The target is an anti-sigma factor antagonist from Desulfacinum, or possibly one domain of it. The binder, an antibody Fv, meets it at a site formed by helices and neighbouring loops. All structures and outcomes here are computed, and none has been measured.

Target sequence: MGIRLDWNEDGAVSVAIEGRLDLETVPGIRKELLKAFKKRRPTEVVVDLEGIGRMDTAGVALLVELRNLVSGKGGSWRLERVSESVMKMLELARLDILADAGADHGRN

Starting design: VH: QVQLVQSGAEVKKPGASVKVSCKASGYLFAFFFMNWVRQAPGQGLEWMGLILPVLGTTNYAQKLQGRVTMTTDTSTSTAYMELRSLRSDDTAVYYCARLDDNFALDYWGQGTLVTVSS VL: DIQMTQSPSSLSASVGDRVTITCKASQNLKDFVGWYQQKPGKAPKRLIYSVSNLASGVPSRFSGSGSGTEFTLTISNLQPEDFATYYCQQWYGLPSTFGQGTKLEIK

The two are predicted to dock like this:
Amino acid sequence: MGIRLDWNEDGAVSVAIEGRLDLETVPGIRKELLKAFKKRRPTEVVVDLEGIGRMDTAGVALLVELRNLVSGKGGSWRLERVSESVMKMLELARLDILADAGADHGRN
Amino acid sequence: QVQLVQSGAEVKKPGASVKVSCKASGYLFAFFFMNWVRQAPGQGLEWMGLILPVLGTTNYAQKLQGRVTMTTDTSTSTAYMELRSLRSDDTAVYYCARLDDNFALDYWGQGTLVTVSS
Amino acid sequence: DIQMTQSPSSLSASVGDRVTITCKASQNLKDFVGWYQQKPGKAPKRLIYSVSNLASGVPSRFSGSGSGTEFTLTISNLQPEDFATYYCQQWYGLPSTFGQGTKLEIK
């Protein structure tokens, strides 16, 4: 429900996630993204997190799973407009590679 | 409803190891950072490190790096902290504590006293 | 490491008093600060998260404020159960660190 996929002609996709990315929403969002990526394999994935109002570590785990899937098939992956709280969760989990992917470290 | 129940007190000699357990119930264990915090007698709280069970990733306080190992068993919802090469200044109460998505330690175990004496 | 310095280290107060405990950080923490209460022989208990948000079940006589490098816990209308040790904690940087504690004693 809270995702939007915008494909371009080269097989790159922009994924915008809005609202919640947490224990309650991750299973549905995961199912939608895995189905879409199985149907059409992306060469580049850009995940835009500006619209996230709430995210927990289930959200972090999903982002890691999707990044590993995309990278494991030779695609590229990055995050955009990552809030400082999300960046902090990534750092706690030792996921520095995601933190280097164009993250915004704005302060509150 | 959320509960963290720790293993019992231990007495150790210098140079030994200790492994403290923390059994969680009432929440989806895999998806919350589990922290370990210790408190020497009459002293303040010291953060030791954390683990995210779903990924197995850990982060340790630098002063303990090389002596501490944190693990989990998601099938039993149990976190473990092992501290090796014990010294007398490792005598403390060891707590497990869950981190929530607001960066607060919202539930704590009852504490486990580890006494290191010769 | 980010140093958290609490003041005072101890204080004495009477039931009904208003007290303020200050935590000063060695760098800007934004809103990654919480407060905990600990009674002897017990685990710490969460009071405040994200500077000023009261945890569920915590009486409204507790409040938090501050920004940047200076944060306060205020307890109004002190009750007998409030005599305890209080800790601030930061999650802005690793390792996470606590203040050294403030012991609040009955006068």

Heavy-chain residues carry the prefix H:, light-chain residues L:, and target residues no prefix. Numbering is sequential along each chain.

## Variant 1

Problem: H:Asp101 in CDR-H3 forms a salt bridge with Arg54 and lies against Asp56. What follows from changing H:Asp101 to Gln?

Solution: The predicted ranking hardly moves, and the starting design stays. Glutamine keeps the Asp56 contact but loses the salt bridge, while H:Asn59 gains a hydrogen bond to Arg94. The bridge appears dispensable.

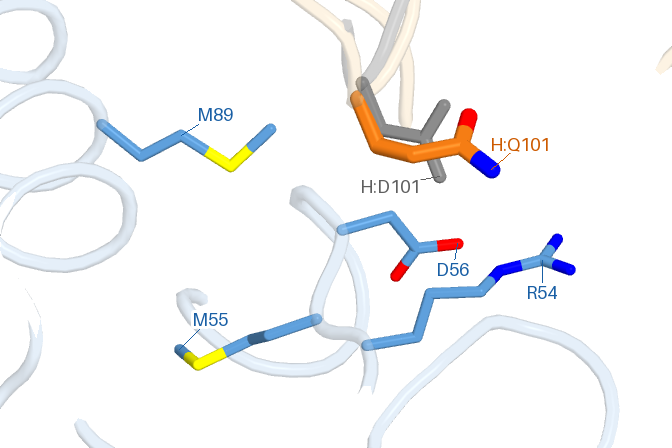
H:Asp101 to Gln near Arg54 and Asp56, with the old side chain gray, the new one orange and target residues blue. These views use one predicted model apiece and draw its polar contacts as dashes; a bond that most other predictions lack is treated as absent in the text.

## Variant 2

Problem: H:Phe32 in CDR-H1 rests on Leu23, and H:Leu52 in CDR-H2 on Thr57. How do H:Phe32 to Trp and H:Leu52 to Ile fare together?

Solution: Predicted affinity falls. Tryptophan only grazes Leu23 and Thr57, isoleucine keeps its contact, and the Arg54 salt bridge disappears. Either change of shape could be responsible.

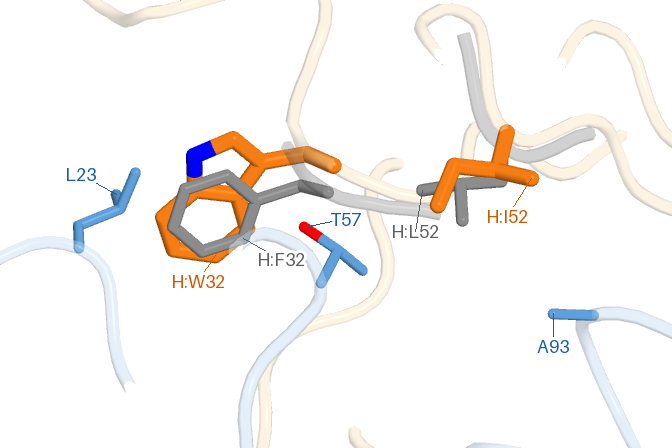
H:Phe32 to Trp and H:Leu52 to Ile, with Leu23, Thr57 and Ala93.

## Variant 3

Problem: H:Asp101 pairs with Arg54, and L:Tyr92 in CDR-L3 makes a backbone hydrogen bond to Lys88. What about H:Asp101 to Asn with L:Tyr92 to Arg?

Solution: The calculation finds little difference, so neither edit is kept. Asparagine gives up the salt bridge and just brushes Asp56. Arginine preserves the Lys88 bond, plausibly because a backbone bond needs no particular side chain.

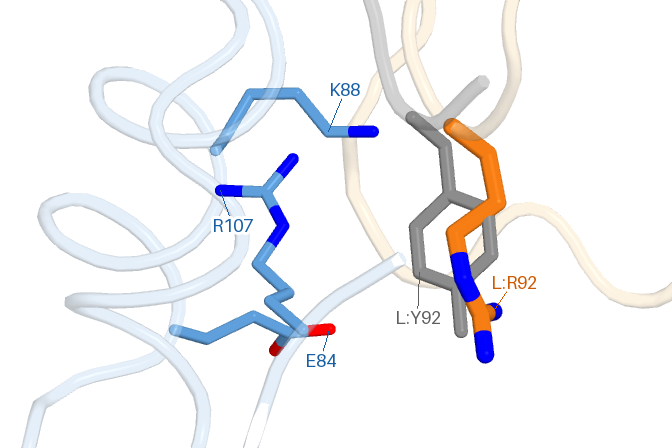
L:Tyr92 to Arg, with Glu84, Lys88 and Arg107.

## Variant 4

Problem: H:Phe31 in CDR-H1 touches Leu23 and Ala58, and its backbone bonds to Thr57. What does H:Phe31 to Leu do?

Solution: This variant is predicted to bind worse. Leucine retains Thr57 and Ala58 but loses Leu23, and H:Thr57 no longer nestles against Ala93. The lost nonpolar contact is a likely cost.

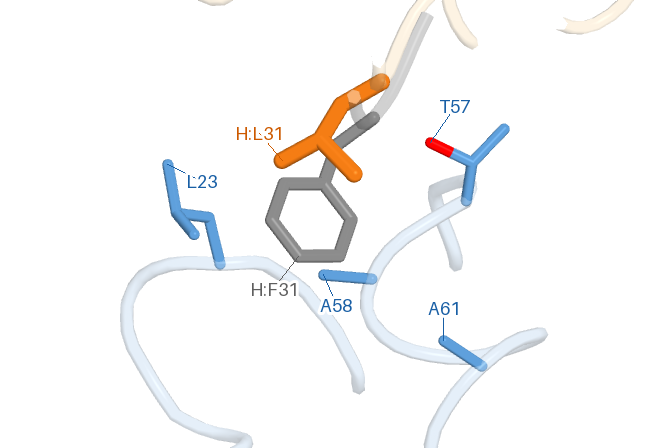
H:Phe31 to Leu among Leu23, Thr57, Ala58 and Ala61.

## Variant 5

Problem: H:Asn59 in CDR-H2 skims Glu91, Leu92 and Arg94, while L:Leu94 in CDR-L3 sits against Leu92. How does H:Asn59 to Gly with L:Leu94 to Met compare?

Solution: It comes out behind in the prediction. Methionine still meets Leu92, and glycine retains only a faint touch on Arg94. Both edits add flexibility, which may loosen the fit around Leu92.

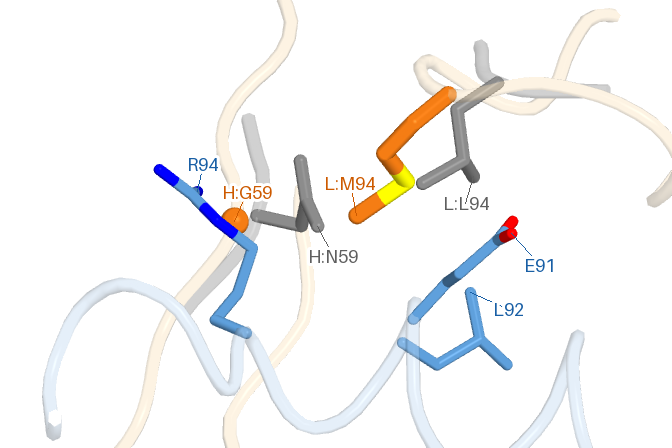
L:Leu94 to Met and H:Asn59 to Gly, with Glu91, Leu92 and Arg94.

## Variant 6

Problem: H:Phe32 leans on Leu23, and L:Gly93 in CDR-L3 lightly touches Lys88. What comes of H:Phe32 to Ile with L:Gly93 to Asn?

Solution: The pair ranks lower. Isoleucine leaves Leu23 and only skims Thr57, while asparagine stays marginal to Lys88. Lost packing or the loss of glycine's backbone freedom might explain this.

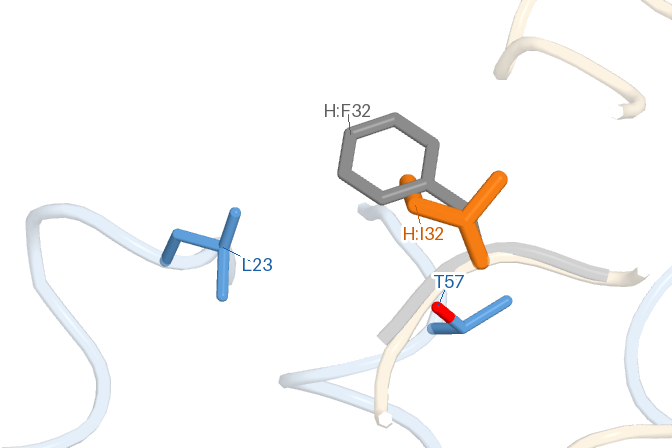
H:Phe32 to Ile, with Leu23 and Thr57.

## Variant 7

Problem: Again H:Phe32 starts against Leu23, and L:Tyr92 bonds to Lys88 through its backbone. Where do H:Phe32 to Thr and L:Tyr92 to Asp lead?

Solution: Predicted affinity is about level, and the starting design stays. Threonine loses Leu23, aspartate keeps the Lys88 bond, and L:Trp91 gains a backbone bond to Lys88. Either the ring at H:32 is not essential, or an acid near the lysine offsets its loss.

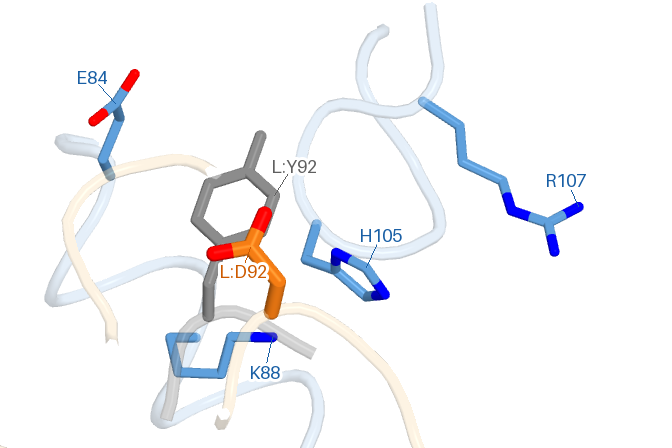
L:Tyr92 to Asp, with Glu84, Lys88, His105 and Arg107.

## Variant 8

Problem: L:Phe32 in CDR-L1 lies against Glu84 and Lys88, and L:Trp91 in CDR-L3 against Leu92. What happens with L:Phe32 to Leu and L:Trp91 to Met?

Solution: Predicted affinity rises, making this the best design so far. Leucine keeps Lys88, methionine makes a backbone hydrogen bond to it, and L:Leu94 now reaches Glu91. Slimmer side chains may let the light chain settle better on this helix, even though L:Asp31 ends up near the like-charged Glu84. Neither edit can be credited alone.

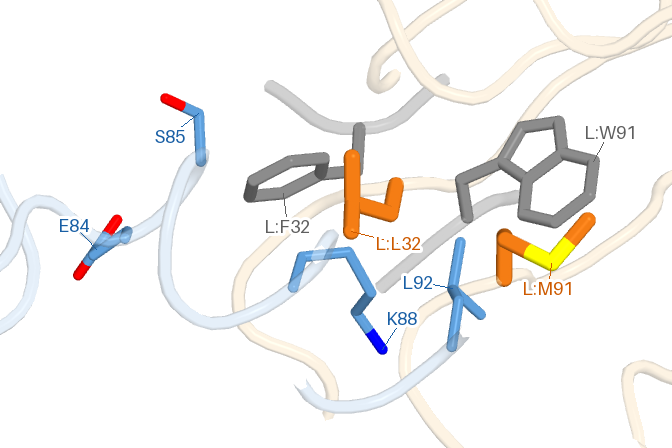
L:Phe32 to Leu and L:Trp91 to Met, with Glu84, Ser85, Lys88 and Leu92.

## Variant 9

Problem: H:Phe103 in CDR-H3 nestles among Ser85, Lys88, Met89 and Leu92. What is the effect of H:Phe103 to Asn?

Solution: The ranking is essentially unchanged, and the edit is not kept. Asparagine only brushes Lys88 and Leu92, but L:Asp31 is no longer close to Glu84. Relief of that repulsion may offset the lost packing, though the contacts leave this unsettled.

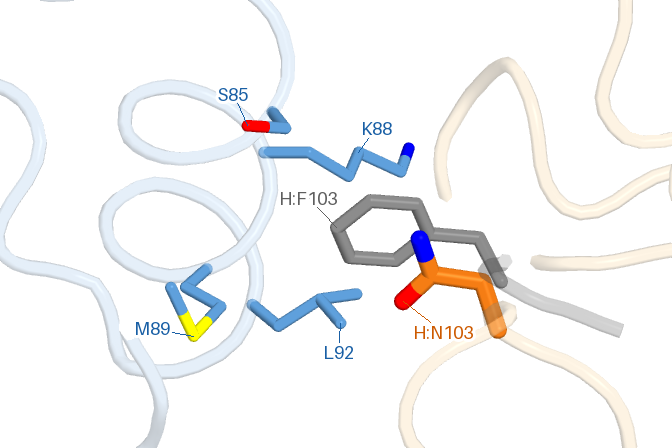
H:Phe103 to Asn among Ser85, Lys88, Met89 and Leu92.

## Variant 10

Problem: In CDR-H2, H:Leu50 meets Leu92, and H:Asn59 now lies along Arg94. How do H:Leu50 to Asn and H:Asn59 to Thr perform?

Solution: The calculation strongly disfavors them. Both new residues make only faint contact, H:Phe103 loses Ser85 and Lys88, and H:Thr57 loses Ala93. A polar amide probably suits the nonpolar Leu92 poorly, although threonine may share the blame.

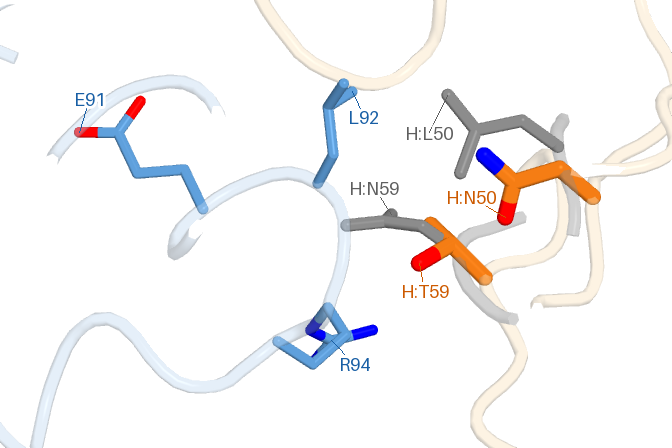
H:Asn59 to Thr and H:Leu50 to Asn, with Glu91, Leu92 and Arg94.

## Variant 11

Problem: H:Leu55 in CDR-H2 rests on Ala61 in a target helix. What does H:Leu55 to Pro bring?

Solution: It ranks lower than the best design so far. Proline makes no lasting contact with the target, probably because its compact ring lacks leucine's reach. It may also constrain the loop.

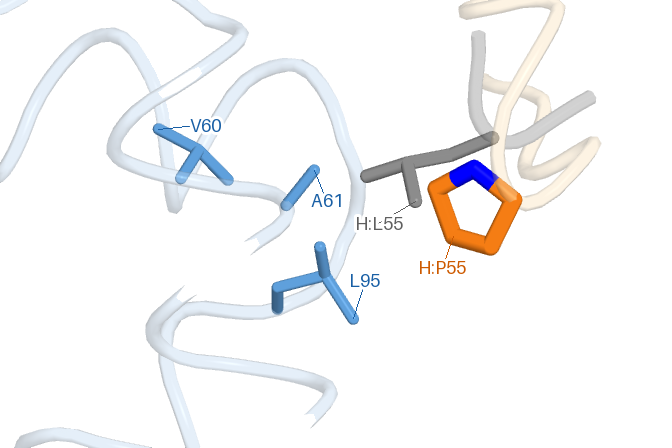
H:Leu55 to Pro, with Val60, Ala61 and Leu95.

## Variant 12

Problem: H:Leu28 in CDR-H1 touches Leu23, and H:Thr57 in CDR-H2 touches Ala93. How does H:Leu28 to Thr with H:Thr57 to Ala turn out?

Solution: It comes out ahead in the prediction, and both edits are carried forward. The smaller residues keep the same partners, while H:Thr58 loses a backbone bond to Arg94. Less bulk evidently suffices, but the contacts do not explain the gain or assign it to either edit.

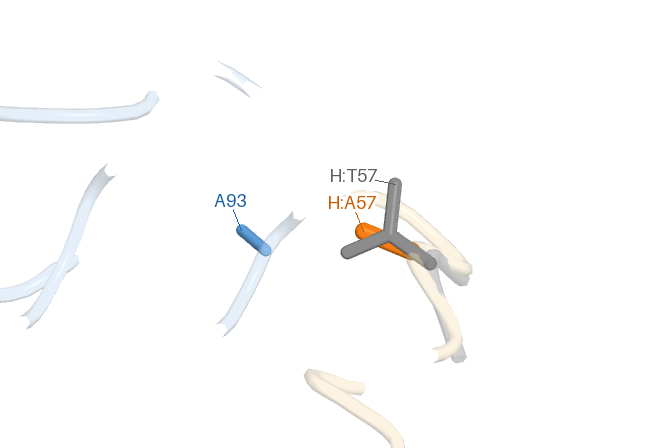
H:Thr57 to Ala beside Ala93.

## Variant 13

Problem: H:Phe31 still touches Leu23 and Ala58, with a backbone bond to Thr57. What about H:Phe31 to Ile?

Solution: This variant is predicted to bind better and becomes the best design so far. Isoleucine preserves all those contacts, including the one with Leu23 that leucine lost in variant 4. Its branch near the backbone may give a snugger fit, suggesting that shape matters as well as hydrophobicity.

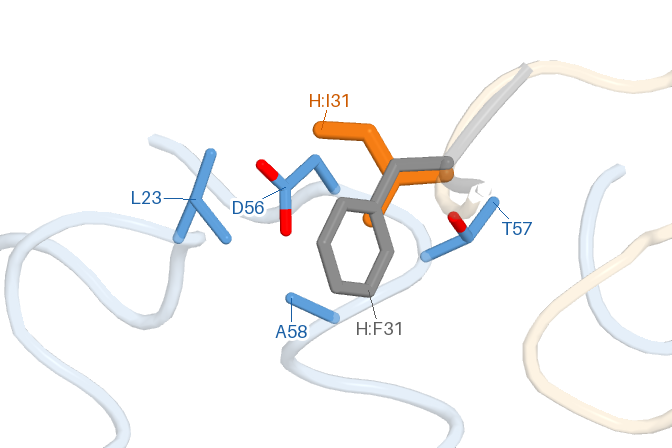
H:Phe31 to Ile, with Leu23, Asp56, Thr57 and Ala58.

## Variant 14

Problem: H:Ile31 contacts Leu23, Thr57 and Ala58, while L:Tyr92 bonds to Lys88 and touches Asn108. What results from H:Ile31 to Trp with L:Tyr92 to Phe?

Solution: Predicted affinity falls sharply. Tryptophan keeps the old contacts and adds Ala61, while phenylalanine keeps the Lys88 bond but loses Asn108. The large ring may crowd the site, though the missing tyrosine hydroxyl could also matter.

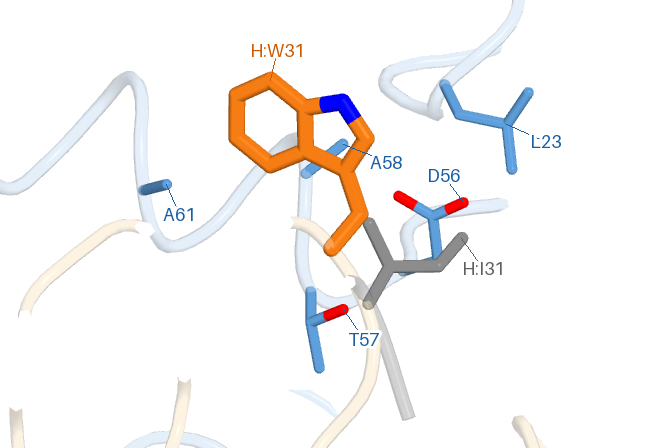
H:Ile31 to Trp, with Leu23, Thr57, Ala58 and Ala61.

## Variant 15

Problem: H:Ile31 sits against Leu23 and Ala58, and L:Met91 bonds to Lys88 through its backbone. How do H:Ile31 to Phe and L:Met91 to Trp, both starting residues, compare?

Solution: The calculation disfavors the pair. Existing contacts survive, and tryptophan regains Leu92. Variant 13 suggests that restoring phenylalanine could account for the drop, so the effect at L:91 remains unclear.

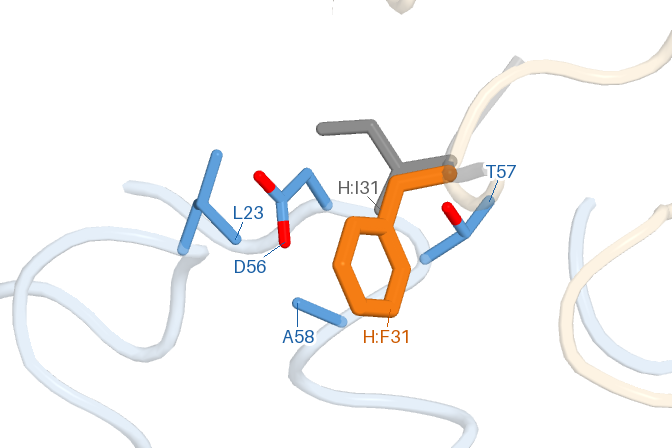
H:Ile31 to Phe, with Leu23, Asp56, Thr57 and Ala58.

## Variant 16

Problem: H:Leu52 lies against Thr57. What does H:Leu52 to Ile do by itself?

Solution: The variant ranks lower. Isoleucine still meets Thr57, and H:Val54 joins it there, but H:Leu55 loses Val64. The altered branching may shift CDR-H2 along the helix, and this edit could also have contributed to the drop in variant 2.

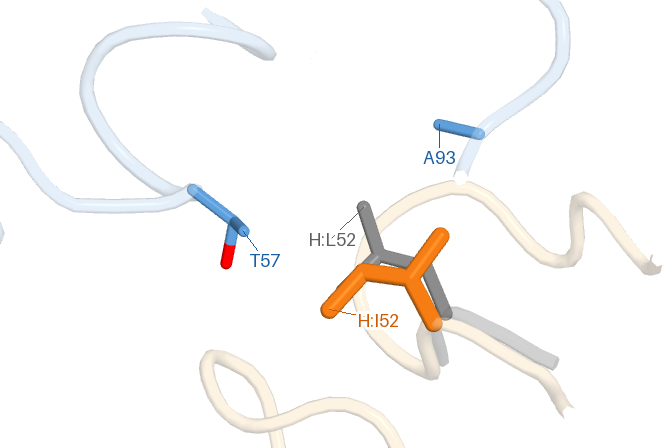
H:Leu52 to Ile, with Thr57 and Ala93.

## Variant 17

Problem: H:Ala57 touches Ala93, and L:Leu94 lies against Glu91 and Leu92. What is predicted for H:Ala57 to Pro with L:Leu94 to Ile?

Solution: The pair comes out far behind. Both positions keep their partners, although H:Leu55 loses Val64. Proline may strain CDR-H2, or isoleucine may fit awkwardly, but the contacts hardly explain so large a drop.

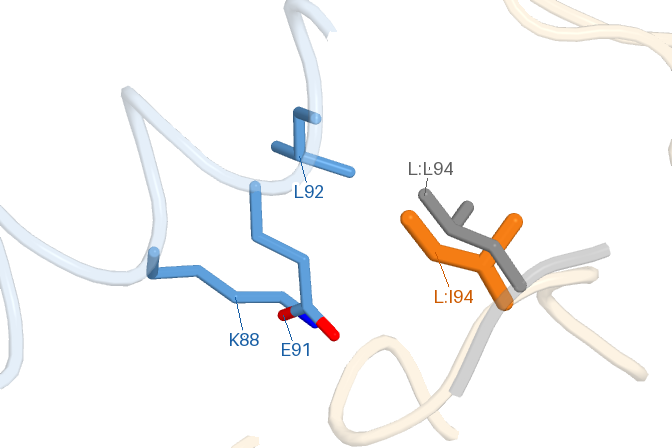
L:Leu94 to Ile, with Lys88, Glu91 and Leu92.

## Variant 18

Problem: H:Leu50 rests on Leu92, and L:Leu32 on Lys88. How do H:Leu50 to Tyr and L:Leu32 to Ile fare?

Solution: They are predicted to bind far worse. Both keep their partners, and tyrosine adds a hydrogen bond to the Leu92 backbone. However, H:Asn59 loses its own bond there and its contact with Arg94, and L:Leu94 loses Glu91. The bulky ring may displace its neighbours, though isoleucine's share is unknown.

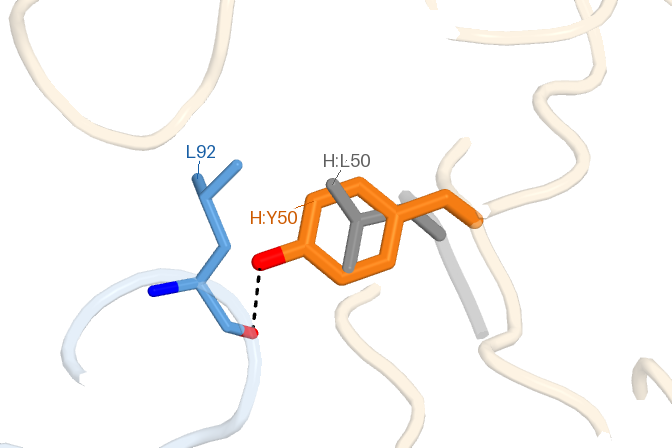
H:Leu50 to Tyr beside Leu92.

## What the predictions favor

The best design overall is variant 13, which ranks far higher than the start. It carries H:Leu28 to Thr, H:Phe31 to Ile, H:Thr57 to Ala, L:Phe32 to Leu and L:Trp91 to Met, and its interface is predicted with confidence.

Final design: VH: QVQLVQSGAEVKKPGASVKVSCKASGYTFAIFFMNWVRQAPGQGLEWMGLILPVLGATNYAQKLQGRVTMTTDTSTSTAYMELRSLRSDDTAVYYCARLDDNFALDYWGQGTLVTVSS VL: DIQMTQSPSSLSASVGDRVTITCKASQNLKDLVGWYQQKPGKAPKRLIYSVSNLASGVPSRFSGSGSGTEFTLTISNLQPEDFATYYCQQMYGLPSTFGQGTKLEIK

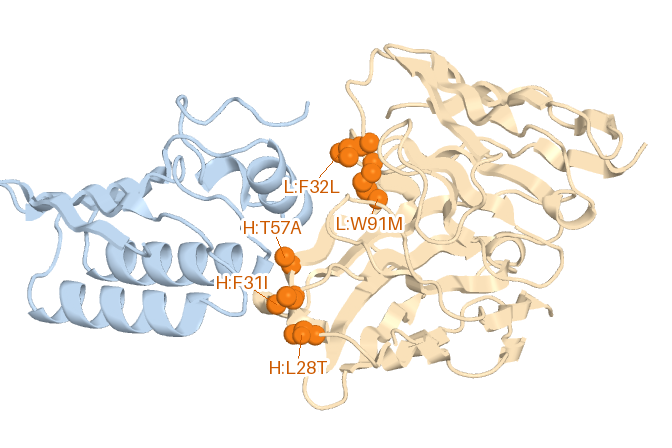
The final complex, with the target pale blue, the binder pale orange and side chains that differ from the start as orange spheres.

Across Leu23, Thr57, Ala58, Ala61 and Val64, the predictions favor well-fitted aliphatic side chains. The clearest preferences, each isolated by a single edit, are isoleucine over phenylalanine at H:31, leucine over isoleucine at H:52, and leucine over proline at H:55. Small residues suffice at H:28 and H:57.

Leu92 is ringed by H:Phe33, H:Leu50, H:Phe103 and L:Leu94, and H:Asn59 bonds to its backbone. The predictions favor keeping H:Leu50, H:Asn59 and L:Leu94, though each was changed only in paired edits. Beside Lys88, they favor L:Leu32 and L:Met91 together over the original aromatics, with backbone hydrogen bonds from L:91 and L:92. L:Lys30 pairs with Glu84, while the Arg54 salt bridge and the H:Phe103 ring can each be lost at little predicted cost.

The calculation disfavors variants with proline at H:55 or H:57, leucine or tryptophan at H:31, or a polar or bulky replacement at H:50. On this target, an added contact or hydrogen bond does not by itself raise predicted affinity.